# Nanobody mutations at a bacterial DUF488 protein

A phenylalanine, its aromatic ring offered from a strand, marks the site studied here on a bacterial DUF488 domain-containing protein. All structures are computed, and every effect reported rests on a model's rating of the interface, not on measurement.

Target sequence: MDKIPDHCIKFIITRFPPKWLDISKYPGTFIVKALSPSQTLLLEYKQNNDWDWYMEEFKKEMQGMSMMATLKQLEDALRVGKDICLICYEKDYTRCHRSILGQYFQNKGFQWREL

Starting nanobody: QVQLVESGGGSVQAGGSLRLSCAASGSLSSFNAKAWFRQAPGKGREGVAVIDDDPKYLDAVKGRFTISQDNAKNTLYLQMNSLKPEDTAMYYCAASSIDAEGILDSLNLLFAYWGQGTQVTVSS

The two are predicted to dock like this:
Amino acid sequence: MDKIPDHCIKFIITRFPPKWLDISKYPGTFIVKALSPSQTLLLEYKQNNDWDWYMEEFKKEMQGMSMMATLKQLEDALRVGKDICLICYEKDYTRCHRSILGQYFQNKGFQWREL
Amino acid sequence: QVQLVESGGGSVQAGGSLRLSCAASGSLSSFNAKAWFRQAPGKGREGVAVIDDDPKYLDAVKGRFTISQDNAKNTLYLQMNSLKPEDTAMYYCAASSIDAEGILDSLNLLFAYWGQGTQVTVSS
Repeated sequence: MDKIPDHCIKFIITRFPPKWLDISKYPGTFIVKALSPSQTLLLEYKQNNDWDWYMEEFKKEMQGMSMMATLKQLEDALRVGKDICLICYEKDYTRCHRSILGQYFQNKGFQWREL
Repeated sequence: QVQLVESGGGSVQAGGSLRLSCAASGSLSSFNAKAWFRQAPGKGREGVAVIDDDPKYLDAVKGRFTISQDNAKNTLYLQMNSLKPEDTAMYYCAASSIDAEGILDSLNLLFAYWGQGTQVTVSS
């Protein structure tokens, strides 16, 4: 949280955020479960530790109506110049669904960078 | 491209009622949240009523205002009763596809689709 620009709309994309996180203290911060993997997918990944399989399954989940509607609205916001930060609380930041979402927005022509 | 168009504003004496309407070009039921915001001269825009699963209201309007949705007419309503001069403002309809948890002070940041507004003036 401390490295994130204040003007950025902050979306926590972790389905089960840490219990110590009190979002009521952070204006402009929202938990958006529609951008998170399903509980079923998360539980299966924790058991098999298969990153390639997990990535492909999450890409399939991204085709769901709720996720697509959320992504469309984020694209509309980006097109009018708003900055959006996606925040996940995965221990291994190199193996987080955030990277798959980042690739999605890059493929649409938006700028993306890891902080 | 969703377009939202408000109507039903006007001038009314204190204690009176108005019903605002918001017509949508696309299906309102496809959005997760629909809301009414208002902005008085010289003040910031504030959320008045929001409906996602259940209606939620600004404390200053609880018991006086009712948000509702008619899916058959694809229209969002704000019934405003017992109007006070402090309710004078431009009223905006807004919609969001994002299902999110956050504080009410930042709620406007979740809404991407806005109408042009309709003026409500309450005289004493």

Numbering runs sequentially along each chain, not by an antibody scheme. That phenylalanine is the target's Phe30, and the nanobody's third binding loop, CDR3, lies across it, reaching Gln73 on a target helix. Each step mutates the incumbent, the best nanobody so far, and is compared with it.

## Step 1

What follows from glycine in place of Asp52, isoleucine in place of Leu110 and glycine in place of Ala112? Asp52, in CDR2, has no steady target contact. In CDR3, Leu110 rests on the target's Phe11 and Phe30 and hydrogen-bonds through its backbone to Gln73, which Ala112 also touches.

Prediction: Binding is essentially unchanged, and the incumbent stays. Ile110 keeps leucine's contacts and Gly52 makes none. Gly112 only grazes the target's Gln73, and the nanobody's Tyr113 loses a hydrogen bond to the target's Asp76, with no evident net cost.

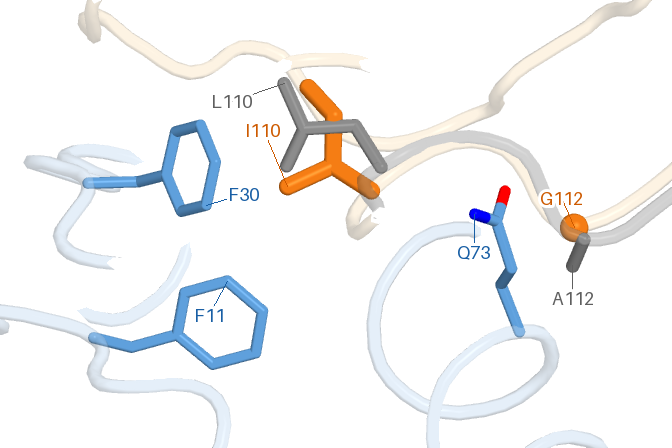
Isoleucine at 110 and glycine at 112 near Phe11, Phe30 and Gln73, with old side chains gray, new ones orange and target residues blue. Only one of the repeated predictions is pictured each time, with dashes for its possible hydrogen bonds; only those that persist from model to model count as bonds in the text.

## Step 2

Ser96, in CDR3, hydrogen-bonds to the target's Gln73. How does tyrosine in place of Ser96 fare?

Prediction: The mutation is expected to reduce affinity and is dropped. The model cannot place this nanobody with confidence. Tyrosine retains a hydroxyl, but its ring probably holds that group too far out to copy serine's bond.

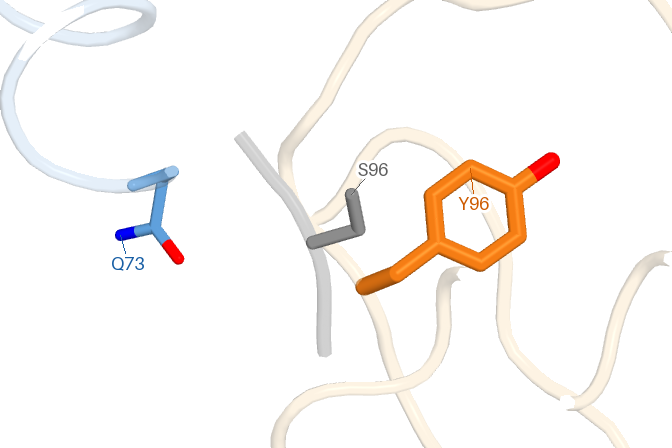
Tyrosine in place of Ser96, with the target's Gln73.

## Step 3

What does isoleucine in place of Leu110 do alone? The leucine meets the target's Phe11 and Phe30, with its backbone bonded to Gln73.

Prediction: Computed binding is unchanged, so the starting design remains the incumbent. Isoleucine makes the same contacts, as seems reasonable for an equally hydrophobic isomer.

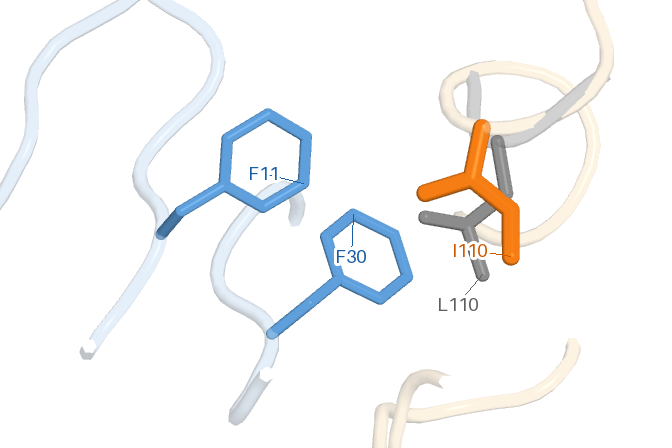
Isoleucine in place of Leu110, beside the target's Phe11 and Phe30.

## Step 4

Consider proline in place of Asn32 in CDR1, isoleucine in place of Pro55 in CDR2 and isoleucine in place of Asn108 in CDR3. None of the old residues steadily touches the target. What happens?

Prediction: Predicted binding is improved, and all three mutations enter the incumbent. The new residues make no steady contact either, but the nanobody's Leu107 now lies against the target's Phe30, while Tyr113 loses its bond to the target's Asp76. A shift in loop shape may be responsible, though no single mutation can be credited.

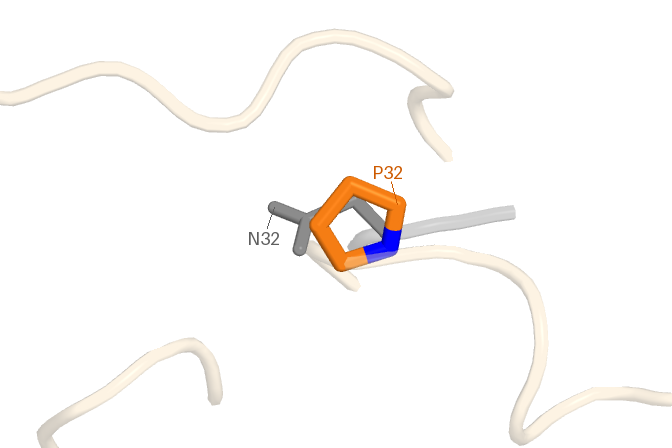
Proline in place of Asn32, with no target residue near enough to draw.

## Step 5

What is the effect of alanine in place of Ser96, the hydrogen-bond partner of the target's Gln73?

Prediction: A large loss of affinity is expected, and the incumbent stands. No reliable binding arrangement emerges. Alanine is serine without the hydroxyl, so the missing hydrogen bond is the likely cause.

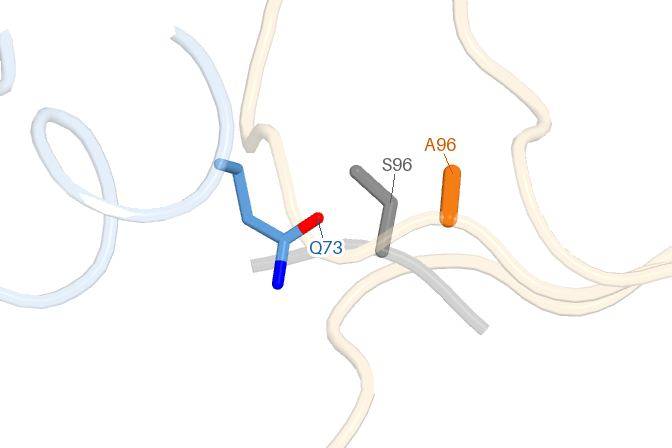
Alanine in place of Ser96, with the target's Gln73.

## Step 6

In the incumbent's CDR3, Ser106 hydrogen-bonds to the backbone of the target's Gly28 and touches Phe30. What comes of tyrosine in place of Ser106?

Prediction: Modelled binding is reduced, so serine stays. Tyr106 leans on the target's Pro27 and loses both earlier contacts. A short polar side chain apparently suits this target loop better than a bulky ring.

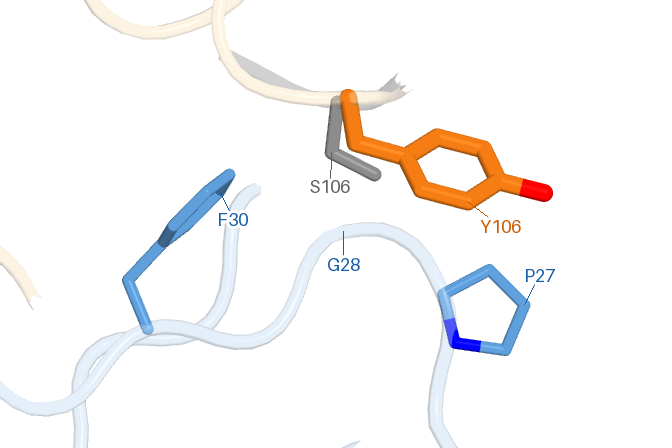
Tyrosine in place of Ser106, near the target's Pro27, Gly28 and Phe30.

## Step 7

How does CDR3 respond to serine in place of Ile98, valine in place of Ser106 and tryptophan in place of Leu109? Ile98 nestles among the target's Val32, Thr70, Gln73 and Leu74. Ser106 bonds to the target's Gly28 and, like Leu109, touches Phe30.

Prediction: Together they are expected to reduce affinity sharply, and none is kept. The model finds no convincing placement. Lost hydrophobic bulk at 98, a lost hydroxyl at 106 and crowding at 109 are all plausible causes that cannot be separated here.

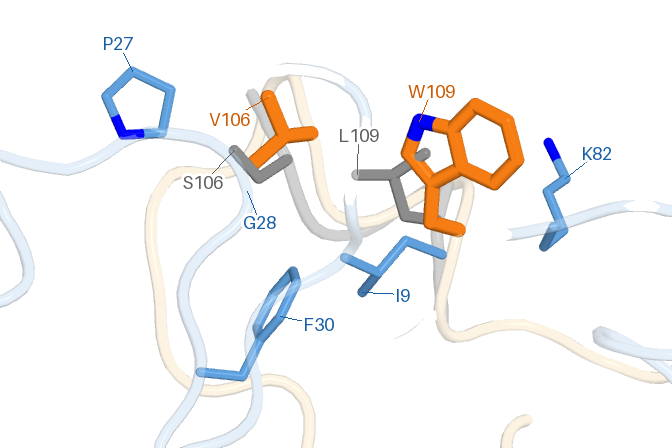
Tryptophan at 109 and valine at 106, laid onto the earlier design's pose near the target's Ile9, Pro27, Gly28, Phe30 and Lys82.

## Step 8

With the mutations of step 4 present, what does isoleucine in place of Leu110 do? Leucine still touches the target's Phe11 and Phe30 and bonds through its backbone to Gln73.

Prediction: Predicted binding is improved, and Ile110 joins the incumbent. The contacts are the same and do not explain the gain. Since this mutation was neutral in step 3, its value may depend on the surrounding sequence.

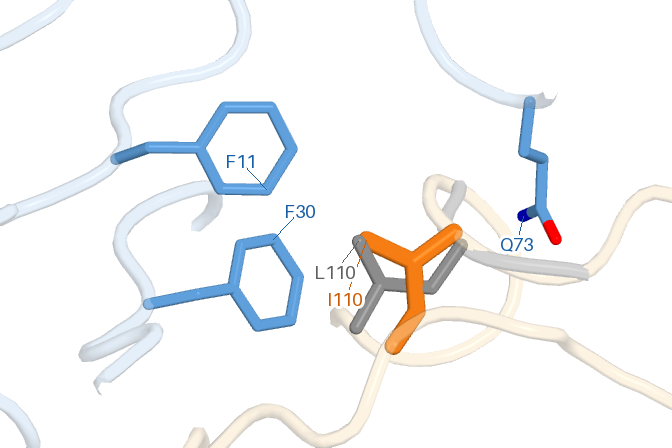
Isoleucine in place of Leu110, with the target's Phe11, Phe30 and Gln73.

## Step 9

Ile110 sits against the target's Phe11 and Phe30, its backbone bonded to Gln73. What about asparagine in place of Ile110?

Prediction: Computed binding is greatly reduced, and isoleucine is retained. The variant has no dependable position on the target. Asparagine is similar in size, but its polar amide is probably a poor partner for the aromatic rings.

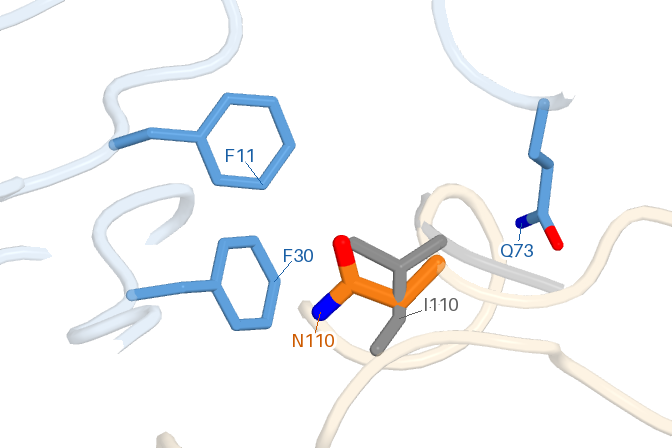
Asparagine in place of Ile110, laid onto the earlier design's pose by the target's Phe11, Phe30 and Gln73.

## Step 10

How does aspartate in place of Ser96 affect a design in which that serine bonds to the target's Gln73?

Prediction: Expected affinity falls steeply, leaving the incumbent in place. The model settles on no trustworthy complex. Aspartate can accept hydrogen bonds, but it is larger and charged and cannot donate one, so polarity alone seems insufficient.

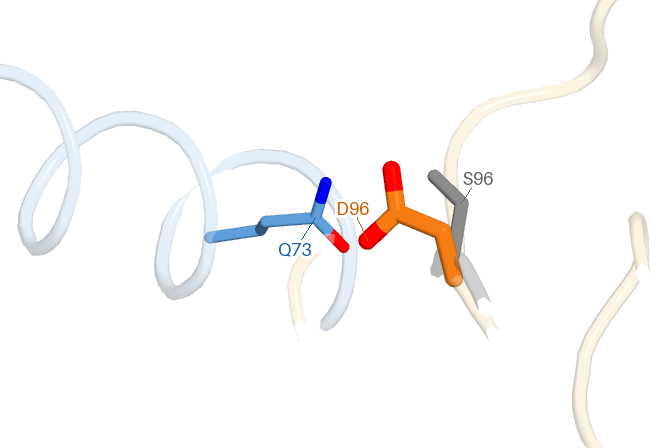
Aspartate in place of Ser96, laid onto the earlier design's pose beside the target's Gln73.

## Step 11

Ile103, in CDR3, touches Ser24 on a target helix. What results from arginine in place of Ile103?

Prediction: This mutation is expected to enhance affinity and is carried forward. Arg103 keeps the contact with the target's Ser24, hydrogen-bonds to its backbone and also lies along Pro27. The long side chain probably helps by combining a stem that packs with a tip that donates hydrogen bonds.

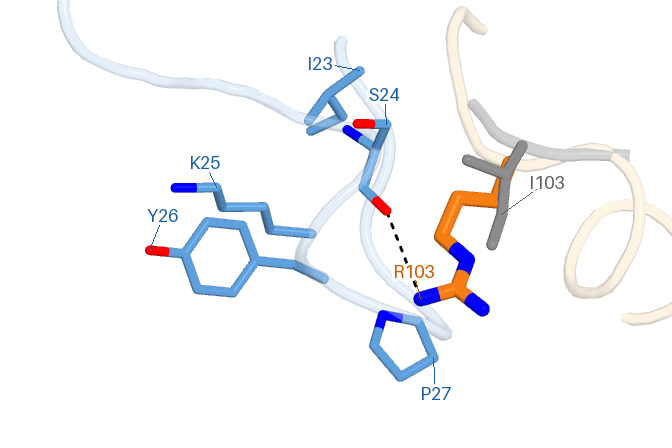
Arginine in place of Ile103, alongside the target's Ile23 through Pro27.

## Step 12

Now that Ile110 and Arg103 are present, what happens with alanine in place of Ser96, which still bonds to the target's Gln73?

Prediction: Predicted binding is reduced, though less severely than in step 5, and serine stays. Ala96 merely brushes the target's Gln73, which gains a hydrogen bond from the backbone of the nanobody's Ile98. That bond apparently does not make up for the hydroxyl.

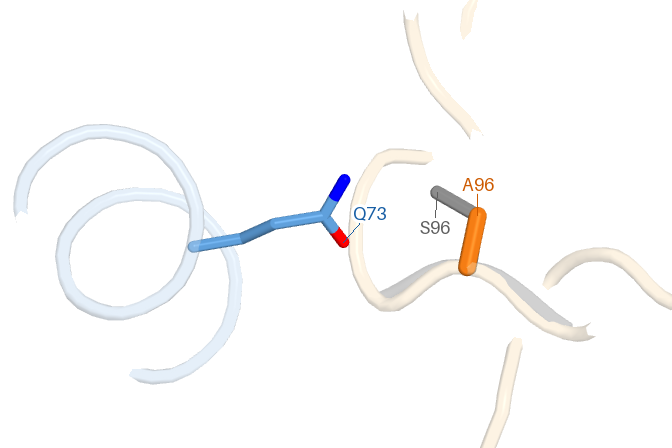
Alanine in place of Ser96, next to the target's Gln73.

## Step 13

Take threonine in place of Ile98, glutamine in place of Arg103 and asparagine in place of Ser106. Ile98 contacts the target's Val32, Thr70, Gln73 and Leu74; Arg103 bonds to Ser24 and touches Pro27; Ser106 bonds to Gly28 and touches Phe30. What is the combined effect?

Prediction: Modelled binding is much reduced, and the set is discarded. No arrangement is predicted with confidence. As in step 7, position 98 becomes smaller and more polar, but the accompanying mutations could equally be responsible.

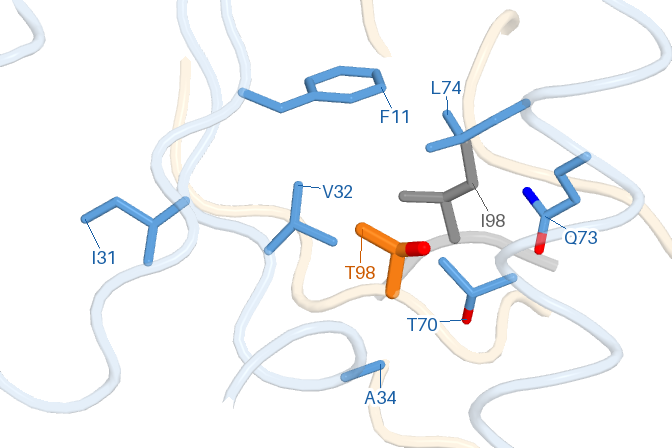
Threonine in place of Ile98, among target residues including Val32, Thr70, Gln73 and Leu74.

## Step 14

What follows from arginine in place of Lys56, methionine in place of Ile98 and valine in place of Ile110? Lys56, in CDR2, has no steady target contact. Ile98 meets the target's Val32, Thr70, Gln73 and Leu74, while Ile110 touches Phe11 and Phe30 and bonds to Gln73.

Prediction: The combination is expected to enhance affinity and becomes the incumbent. Met98 keeps isoleucine's partners and also reaches the target's Phe11. Val110 preserves its predecessor's contacts, and Arg56 makes none. Flexible methionine may fill this hydrophobic patch better beside the smaller valine, but neither mutation is tested alone.

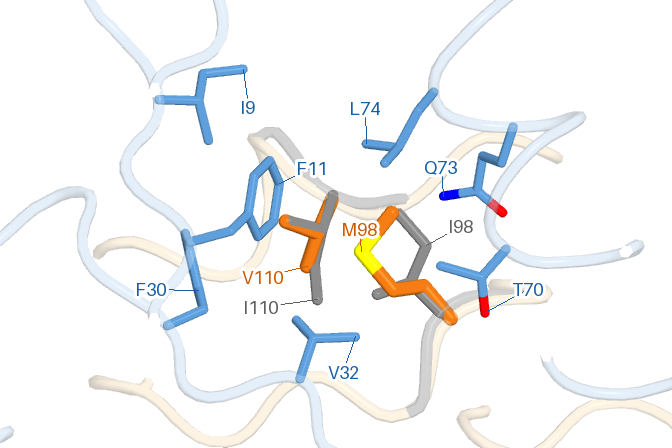
Methionine at 98 and valine at 110, with target residues including Phe11, Phe30, Val32 and Leu74.

## Step 15

How does CDR3 fare with leucine in place of Ser96, serine in place of Gly102 and serine in place of Ala112? Ser96 bonds to the target's Gln73, Ala112 touches it, and Gly102 skims the target's Ile23, Thr29 and Phe30.

Prediction: Computed binding is strongly reduced, so the incumbent holds. Leu96 and Ser112 scarcely reach the target's Gln73, while Ser102 presses on Phe30. The nanobody's Ser97 and Met98 gain hydrogen bonds to Gln73, and Arg103 meets the target's Tyr26. However, Val110 loses its bond to Gln73, and Ser97 leaves the target's Ala69. Losing Ser96 is a likely contributor, given earlier steps, but is not isolated here.

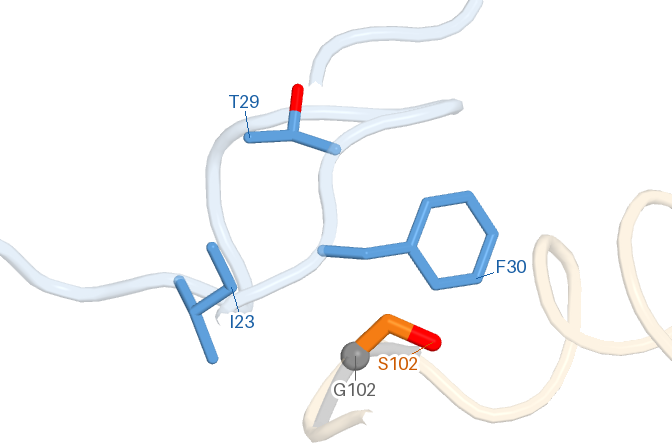
Serine in place of Gly102, near the target's Ile23, Thr29 and Phe30.

## Step 16

Arg103 bonds to the backbone of the target's Ser24 and lies against Ser24 and Pro27. What does proline in place of Arg103 do?

Prediction: Predicted binding is reduced by a wide margin, and arginine stays. Pro103 loses those contacts and only skirts the target's Ile23 and Thr29. Isoleucine served here without a hydrogen bond, so proline's short reach and constrained backbone probably add to the cost.

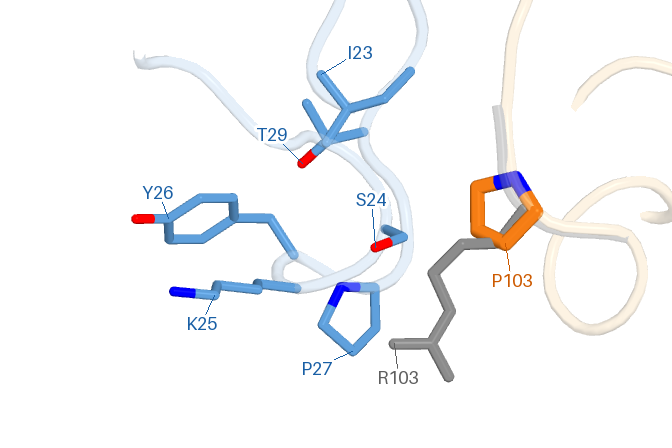
Proline in place of Arg103, with the target's Ile23 through Pro27 and Thr29.

## What this target wants

The best design is the incumbent from step 14, with a confidently modelled interface and predicted binding far better than the start's. It carries Pro32, Ile55, Arg56, Met98, Arg103, Ile108 and Val110.

Final nanobody: QVQLVESGGGSVQAGGSLRLSCAASGSLSSFPAKAWFRQAPGKGREGVAVIDDDIRYLDAVKGRFTISQDNAKNTLYLQMNSLKPEDTAMYYCAASSMDAEGRLDSLILVFAYWGQGTQVTVSS

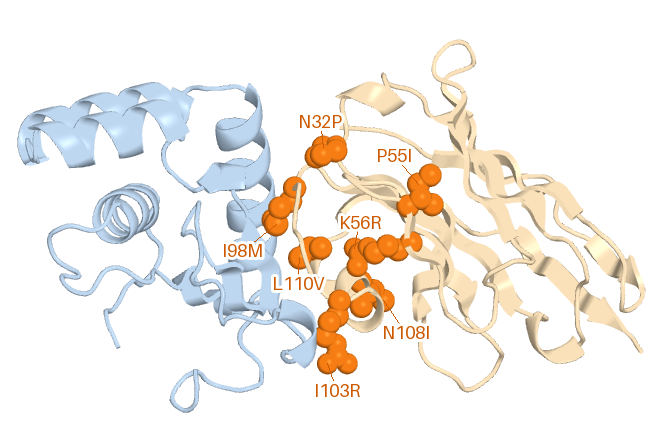
The whole final complex, target pale blue and nanobody pale orange, with side chains that differ from the start as orange spheres.

CDR3 carries the interface, and the predictions favor hydrophobic side chains over the target's strands. Position 110 meets the target's Phe11 and Phe30 and accepts leucine, isoleucine or valine. Methionine or isoleucine at 98 covers the patch around the target's Val32 and Leu74. The nanobody's Ala100, Leu107 and Leu109 complete the packing on Phe30.

Around this core, the predictions favor well-placed hydrogen bonds: Ser96 to the target's Gln73, Ser106 to the backbone of its Gly28, and Arg103 to the backbone of its Ser24. The nanobody's own backbone adds bonds from Ser97 and Val110 to the target's Gln73, and from Glu101 to its Ile31.

They disfavor every tested replacement of Ser96, along with tyrosine at 106, asparagine at 110 and proline at 103. Small polar residues at 98 also look unpromising, though they appear only alongside other mutations.